User: Here are the sequences of a phage tail assembly chaperone from Ktedonobacterales, possibly just one domain, and an antibody Fv designed against it.

Target: MSWQIIHRVLGLALVDTTFWQALQNDPRTALREGGFQLTEKEQEAFCNLPRNNLSELSQQLLESLPAE

Starting design: VH: QVQLPESGPRLVKPSETLSLTCSVSGESINVTLVLWTWIRQHPGKGLEWIGNIVYSGKAHYSPSLKTRLTISIDTSKNQFYLRLNSATAADTAVYYCARMALRIENGQLLGLLMDVWGQGTTVTVSS VL: DIVMTQSPLSLPVTPGEPASISCRSSQSLSDSNGPSLLDWYLQKPGQSPQLLIYLVSNRFSGVPDRFSGSGSGTYFTLKISRVEAEDVGVYYCMQYSEFPPTFGQGTKVEIK

Structure prediction before any mutation:
Amino acid sequence: MSWQIIHRVLGLALVDTTFWQALQNDPRTALREGGFQLTEKEQEAFCNLPRNNLSELSQQLLESLPAE
Amino acid sequence: QVQLPESGPRLVKPSETLSLTCSVSGESINVTLVLWTWIRQHPGKGLEWIGNIVYSGKAHYSPSLKTRLTISIDTSKNQFYLRLNSATAADTAVYYCARMALRIENGQLLGLLMDVWGQGTTVTVSS
Amino acid sequence: DIVMTQSPLSLPVTPGEPASISCRSSQSLSDSNGPSLLDWYLQKPGQSPQLLIYLVSNRFSGVPDRFSGSGSGTYFTLKISRVEAEDVGVYYCMQYSEFPPTFGQGTKVEIK
Repeated sequence: MSWQIIHRVLGLALVDTTFWQALQNDPRTALREGGFQLTEKEQEAFCNLPRNNLSELSQQLLESLPAE
Repeated sequence: QVQLPESGPRLVKPSETLSLTCSVSGESINVTLVLWTWIRQHPGKGLEWIGNIVYSGKAHYSPSLKTRLTISIDTSKNQFYLRLNSATAADTAVYYCARMALRIENGQLLGLLMDVWGQGTTVTVSS
Repeated sequence: DIVMTQSPLSLPVTPGEPASISCRSSQSLSDSNGPSLLDWYLQKPGQSPQLLIYLVSNRFSGVPDRFSGSGSGTYFTLKISRVEAEDVGVYYCMQYSEFPPTFGQGTKVEIK
């Protein structure tokens, strides 16, 4: 998952509580309706991350960066 | 104030392993939202990102170095490490550690900022 | 990898005059409406690099107003409105929009 996508998702979630709540409840729909162009593989990876709070999601997204 | 002194041998022979330590002071390395980062600067050339590690031990490596590269962390010692196997003259550089932190201010994401750098340590790979 | 190309590589300046440094990426640093994740660093003689500008145009804490950044897509500029003696050193752009993070080659600013 690219840094740009991570920055856009987190940036919106920080300022838009409706988007954040939608992301917690139905991440695929929230990402699609938010205009995020993720591949199917990226969407699946994102949807498998815990989303209990924004700090936790942020850490998980940082750990999900491509290593190879 | 956070400081990131680098340490390790200044001279490495070709084919040997380049090993460096970054000792973090002024804050705990055991924190979230920080990529503990290695950068190097080649003689007469620019900066190159080498890799990073988070407190949990997950590391990310430069694709050009990944086959020779290991980055590790010891939170009990407040240190993280660089090992680069099979050193060549092309690995001669000044090596920096840096803190690349996810910064949020006034509810806005500033990005991943490398706002703290070590002083740098010169490593020469030569016979 | 995204290649970052800086111009000029060497920039002799007269104190009090403006200076401009450009940075070009081999591909766009933004998708759709996303930000370009591009930062500028200054390495003064004998020092480690220090952050100047983050996200294209935002001055880091303590950075004087004479520094400004702009750009989008593949072309970015750092400007110094009136160069001072303390501004000498090597300026680097860095992108982290795409993995891996990459730097430009640097622009050495000197007093002529």

Where do they meet?

Reply: Mainly on two helical stretches of the target, W3 to V15 and S55 to E63, plus the loop residues L65 and P66. Antibody residues are marked heavy or light and numbered sequentially along each chain; unmarked residues are the target's. All structures and outcomes here are computed, with no experimental check.

User: Tell me whether H to F at heavy 60, with L to H at heavy 112, affects binding.

Reply: It seems to: predicted binding weakens greatly. In the starting design, heavy H60 in CDR-H2 hydrogen-bonds to the backbone of E63 and L65, while heavy L112 in CDR-H3 rests against W3 and L62. Phenylalanine cannot make those bonds, and histidine brings polarity to a greasy patch. Either could matter, but the variant has no reliable pose to inspect.

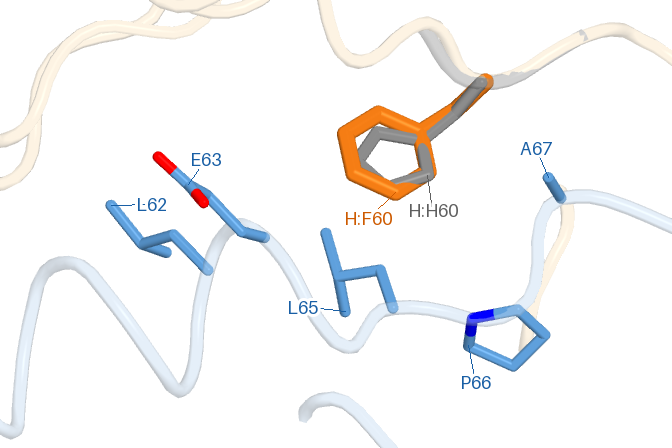
H to F at heavy 60, overlaid on the earlier pose near E63 and L65, with the old side chain gray, the new one orange and target residues blue. These views use one predicted model apiece and draw its polar contacts as dashes; a bond that most other predictions lack is treated as absent in the text.

User: Does P to H at light 35, with Y to E at light 96, make the association less stable?

Reply: Yes, it is predicted to be far less stable than at the start. Light P35 in CDR-L1 touches H7 and bonds to Q4 through its backbone; light Y96 in CDR-L3 lies against W3. Losing proline's rigidity or putting a charge beside tryptophan might be costly, though the new placement is too uncertain to tell.

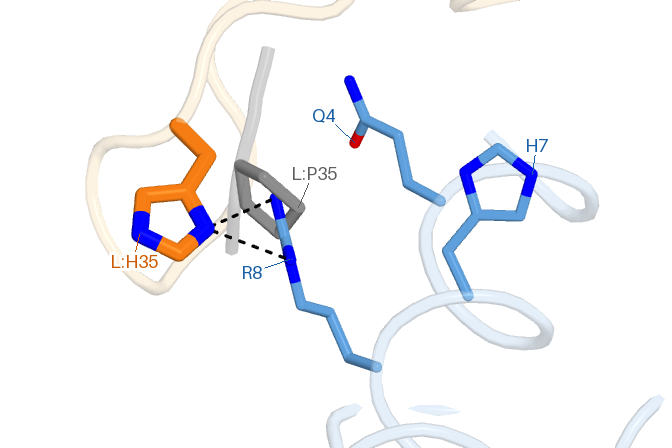
P to H at light 35, near Q4, H7 and R8.

User: Do L to S at heavy 33, L to M at heavy 112 and Y to N at light 96 improve on the starting design?

Reply: No, they are a large predicted step backward. Heavy L33 in CDR-H1 originally covers S58 and Q59, and the other two positions meet W3. Serine and asparagine offer much less nonpolar surface, but with no dependable pose, the blame cannot be divided.

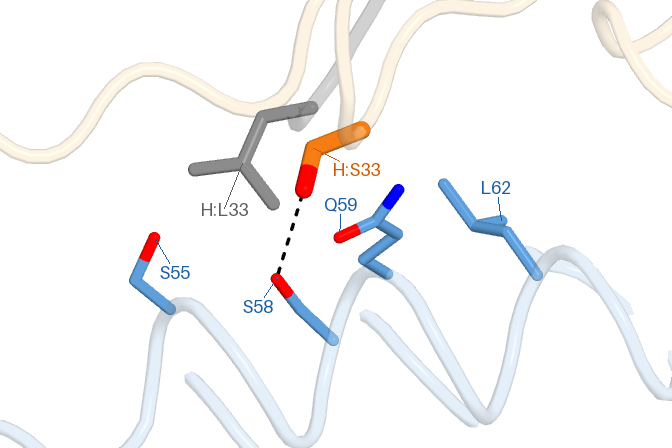
L to S at heavy 33, near S58, Q59 and L62.

User: Briefly: S to F at light 97 and binding?

Reply: It severely impairs predicted binding, so the starting design stays. Light S97 in CDR-L3 forms a backbone-to-backbone hydrogen bond with Q4. No trustworthy pose emerges with phenylalanine; such a close approach probably leaves no room for a ring.

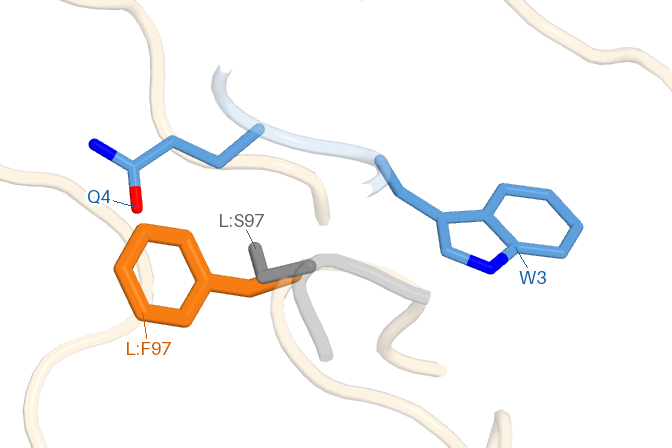
S to F at light 97, near W3 and Q4.

User: Do Y to N at heavy 55 and N to E at light 33 damage the interface?

Reply: No, predicted binding benefits, and both carry forward. In CDR-H2, heavy Y55 leans on Q59, whereas asparagine hydrogen-bonds to it, a natural pairing of amides. Light 33 in CDR-L1 goes from grazing R8 to having no consistent contact. The new bond is a plausible explanation, though neither change is tested alone.

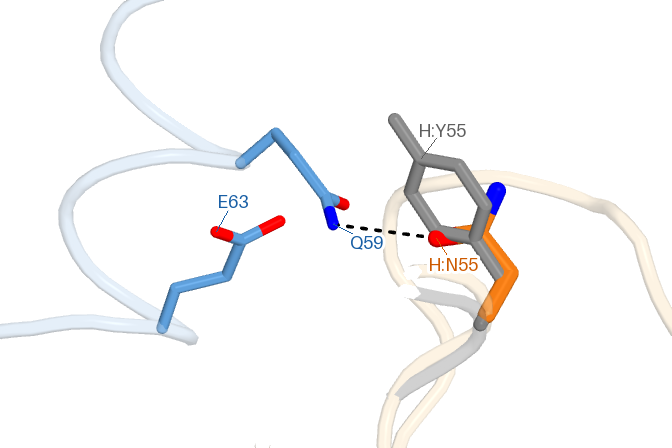
Y to N at heavy 55, near Q59 and E63.

User: Label L to I at heavy 33 as gain, loss or neutral.

Reply: A predicted loss against the best design so far. Both side chains meet S58, Q59 and L62, and the backbone bond to Q59 survives, so the contacts don't explain it. Isoleucine branches nearer the backbone and may fit less comfortably.

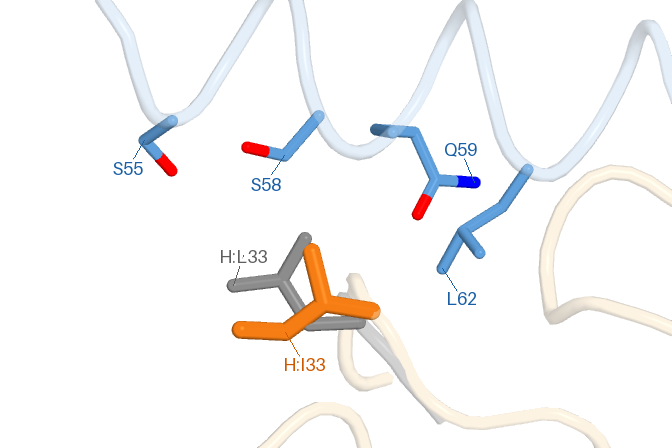
L to I at heavy 33, near S58, Q59 and L62.

User: Tell me whether L to Y at heavy 109, L to G at light 29 and S to E at light 30 affect binding.

Reply: They seem to: predicted binding falls far below the best design so far. Heavy L109 in CDR-H3 nestles against H7, L10 and G11. Tyrosine hydrogen-bonds to H7 and reaches L14 but gives up L10, while light P35 and light L55 lose H7. The two changed CDR-L1 positions only brush Q4, before and after. The larger ring may disturb the fit around H7, or glycine may loosen the light loop.

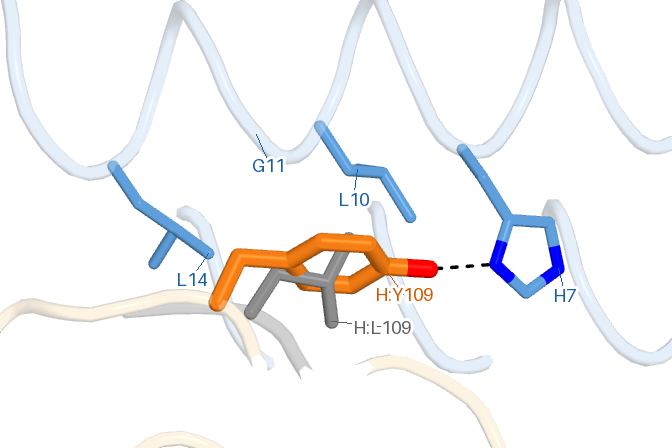
L to Y at heavy 109, near H7, L10, G11 and L14.

User: Do P to G at light 35 and F to R at light 99 make the association less stable?

Reply: Yes, modelled stability drops, so neither is kept. Glycine loses proline's contact with H7 and its backbone bond to Q4, perhaps because the loop becomes more flexible. At light 99 in CDR-L3, phenylalanine skims P66 and E68, while arginine settles against L65. That contact, and a new one between light D31 and Q4, apparently fail to compensate.

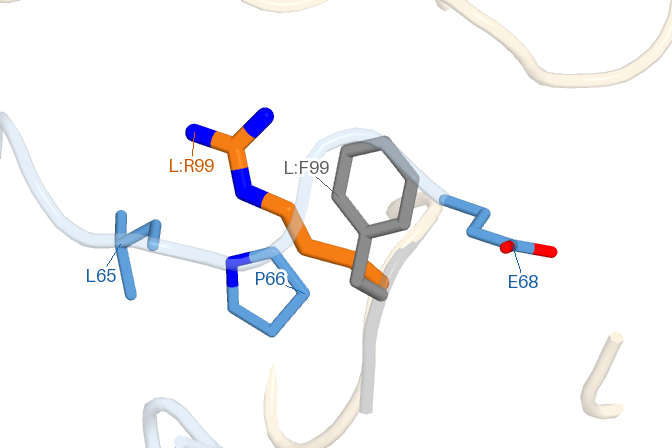
F to R at light 99, near L65, P66 and E68.

User: Is V to F at heavy 54 an improvement on the best design so far?

Reply: Yes, a predicted improvement, and it carries forward. Valine at this CDR-H2 position reaches only E63; phenylalanine also reaches L62. As this is the sole change, the gain likely comes from the ring covering hydrophobic surface that valine is too short to touch.

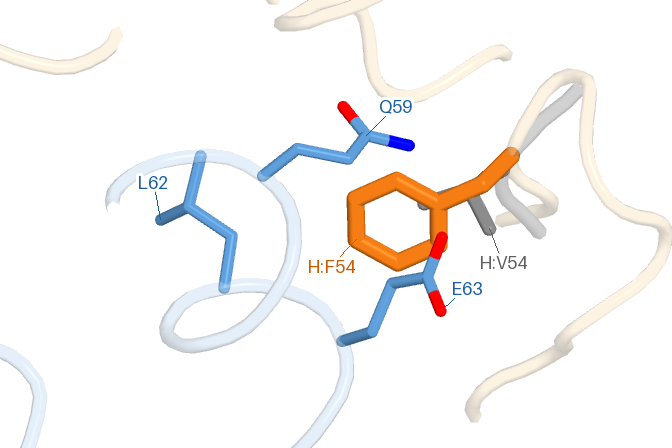
V to F at heavy 54, near Q59, L62 and E63.

User: Briefly: L to T at heavy 109 and binding?

Reply: It impairs predicted binding, so leucine stays. Threonine holds none of leucine's contacts with H7, L10 and G11. Heavy L110 picks up L10 and light L29 gains a backbone bond to Q4, but heavy M100 loses W3 and heavy L112 loses L62. Because G11 has no side chain, it probably leaves a hollow that needs leucine's reach.

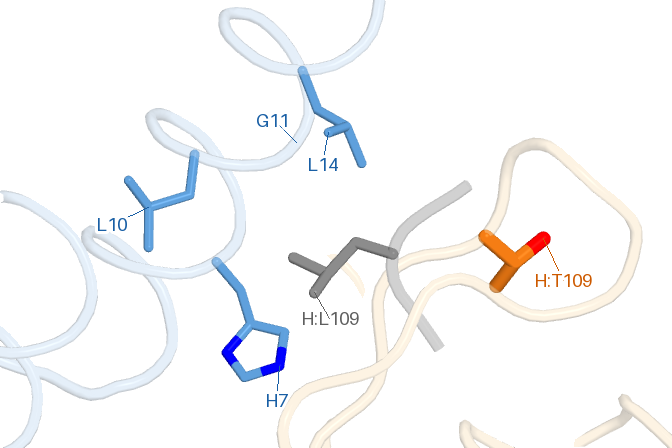
L to T at heavy 109, near H7, L10, G11 and L14.

User: Do L to S at heavy 109 and G to L at light 34 damage the interface?

Reply: Yes, predicted binding suffers badly, and both are dropped. Serine, like threonine, loses its hold on the helix. At light 34 in CDR-L1, glycine hardly meets Q4 and R8, whereas leucine lies against R8; light P35 and light L55 meanwhile lose H7. The threonine result makes serine a suspect, without clearing light L34.

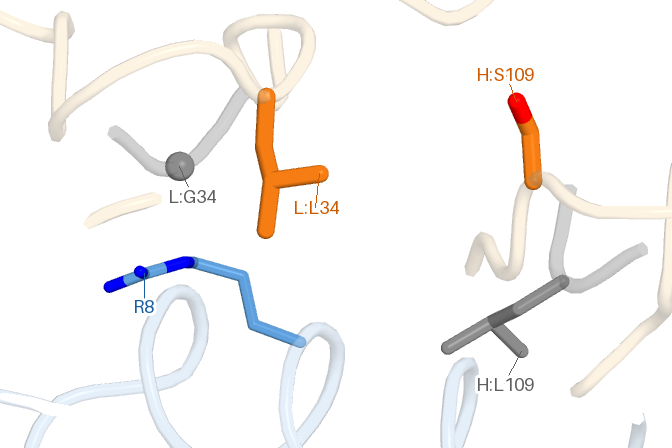
L to S at heavy 109 and G to L at light 34, with the old binder overlaid on the new pose and R8 shown.

User: Label this design as gain, loss or neutral: S to N at heavy 56, L to K at heavy 110 and G to F at light 34.

Reply: A predicted gain, making it the best design so far. Heavy N56 in CDR-H2 keeps serine's hydrogen bond to E63. Heavy 110 in CDR-H3 goes from brushing H7 to no lasting contact. Light F34 lies against H7 and R8, which suits an aromatic ring, since histidine and arginine both have flat groups. Light D31 gains Q4, light E33 gains R8 and heavy L112 gains H7, while light P35 and light L55 lose H7 and heavy M100 loses W3. This design alone cannot show which change helps.

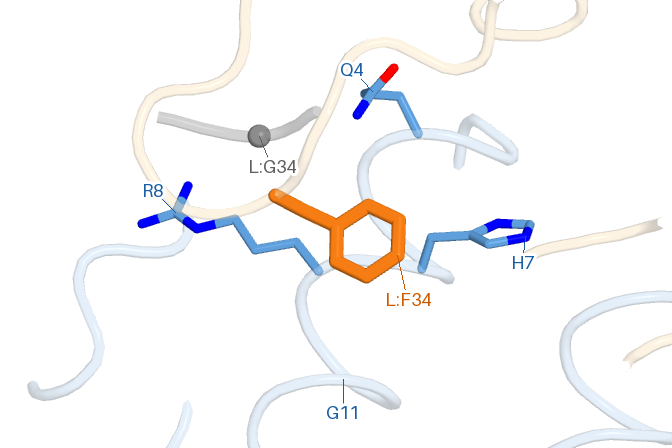
G to F at light 34, near Q4, H7, R8 and G11.

User: Tell me whether F to L at light 34 affects binding.

Reply: It seems to: predicted binding weakens, so phenylalanine stays. Leucine still touches H7 and R8, but the backbone bonds from light P35 and light L37 to Q4 disappear. This single change shows a preference for the ring, perhaps because it seats CDR-L1 where those bonds can form.

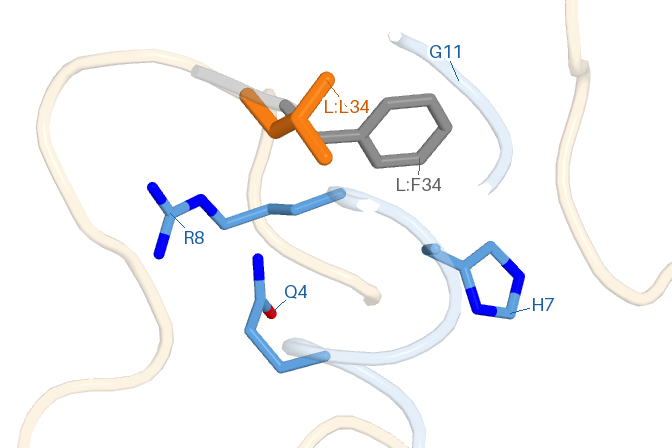
F to L at light 34, near Q4, H7 and R8.

User: Do F to G at heavy 54, L to H at heavy 112 and F to M at light 34 make the association less stable?

Reply: Yes, it is computed to be much less stable, and none is kept. The changes remove one ring from Q59, L62 and E63 and another from H7 and R8, and replace the leucine touching W3, H7 and L62 with a polar residue. Lost hydrophobic cover is a reasonable guess, but no credible pose is available to confirm it.

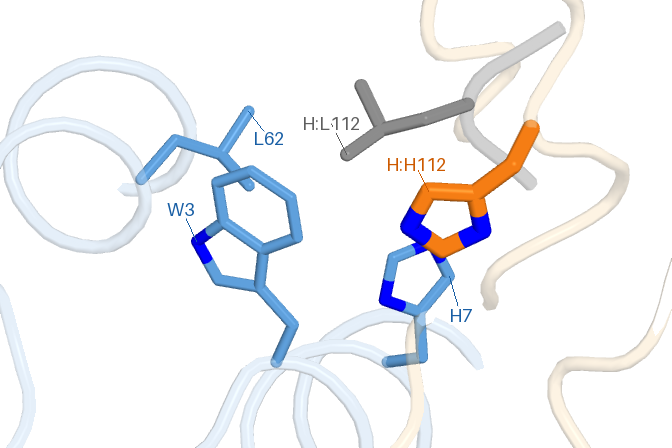
L to H at heavy 112, overlaid on the earlier pose near W3, H7 and L62.

User: Do N to L at heavy 52, F to Y at light 34 and L to Q at light 37 improve on the best design so far?

Reply: No, they are a large predicted step backward. Heavy 52 in CDR-H2 firms up a marginal contact with W3, but light Y34 keeps only H7, losing R8. Light L37 in CDR-L1 spans W3, Q4 and H7, with a backbone bond to Q4; glutamine meets only H7, although it hydrogen-bonds there. Light P35 and light S97 also lose hydrogen bonds to Q4. The weakened grip on Q4 may explain the drop, whichever change causes it.

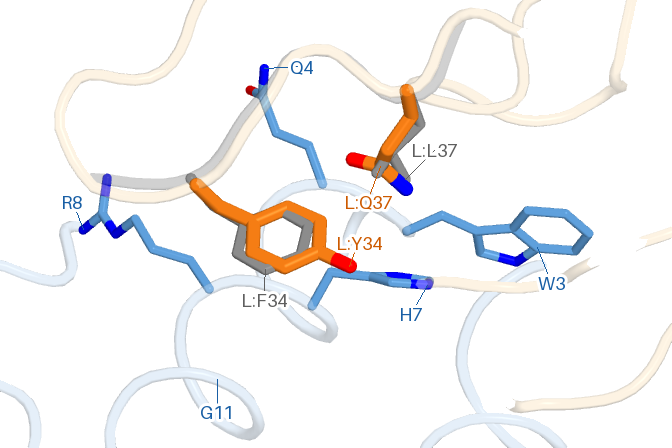
L to Q at light 37 and F to Y at light 34, near W3, Q4, H7 and R8.

User: Briefly: N to R at heavy 56, L to F at heavy 112, D to E at light 31, and binding?

Reply: Together they impair predicted binding. Heavy R56 trades the hydrogen bond to E63 for a salt bridge with the target's E56. Heavy F112 keeps leucine's partners, W3, H7 and L62. In CDR-L1, light E31 still touches Q4 but loses aspartate's salt bridge to R8, and light E33 loses R8 too. New contacts with S55, L14 and W3 seemingly don't offset those losses, though the individual effects remain unknown.

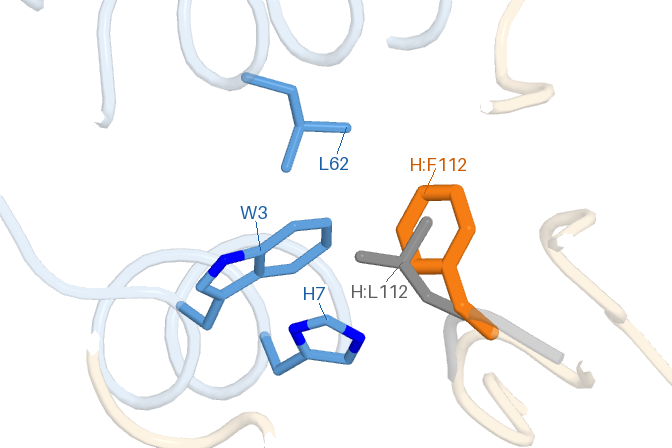
L to F at heavy 112, near W3, H7 and L62.

User: Which design is best overall?

Reply: The one combining heavy F54, N55, N56 and K110 with light E33 and F34. It has a confidently modelled interface and is predicted to bind far better than the start.

Final design: VH: QVQLPESGPRLVKPSETLSLTCSVSGESINVTLVLWTWIRQHPGKGLEWIGNIFNNGKAHYSPSLKTRLTISIDTSKNQFYLRLNSATAADTAVYYCARMALRIENGQLKGLLMDVWGQGTTVTVSS VL: DIVMTQSPLSLPVTPGEPASISCRSSQSLSDSEFPSLLDWYLQKPGQSPQLLIYLVSNRFSGVPDRFSGSGSGTYFTLKISRVEAEDVGVYYCMQYSEFPPTFGQGTKVEIK

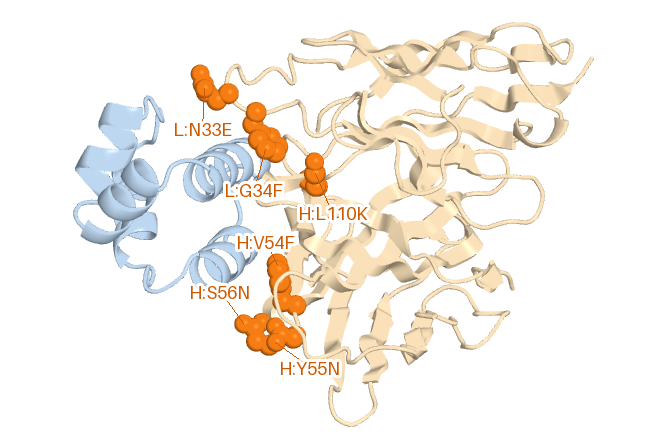
The final complex, with the target pale blue, the binder pale orange and side chains that differ from the start as orange spheres.

User: What does this target want from a binder?

Reply: The predictions favor well-fitted hydrophobic side chains bordered by hydrogen bonds. Single changes support phenylalanine at heavy 54 over L62, phenylalanine at light 34 against H7 and R8, leucine at heavy 109 beside L10 and G11, leucine at heavy 33 against S58 and Q59, and a small serine at light 97 by Q4.

Evidence from combined changes is less certain. It favors heavy L112, light L37 and light Y96 around W3, light P35 by Q4, light D31 paired with R8, and polar partners for Q59 and E63 at heavy 55, 56 and 60.

The predictions argue against bulk at light 97, short polar residues at heavy 109, polar replacements for the hydrophobic residues around W3, and changes that cost the hydrogen bonds to Q4.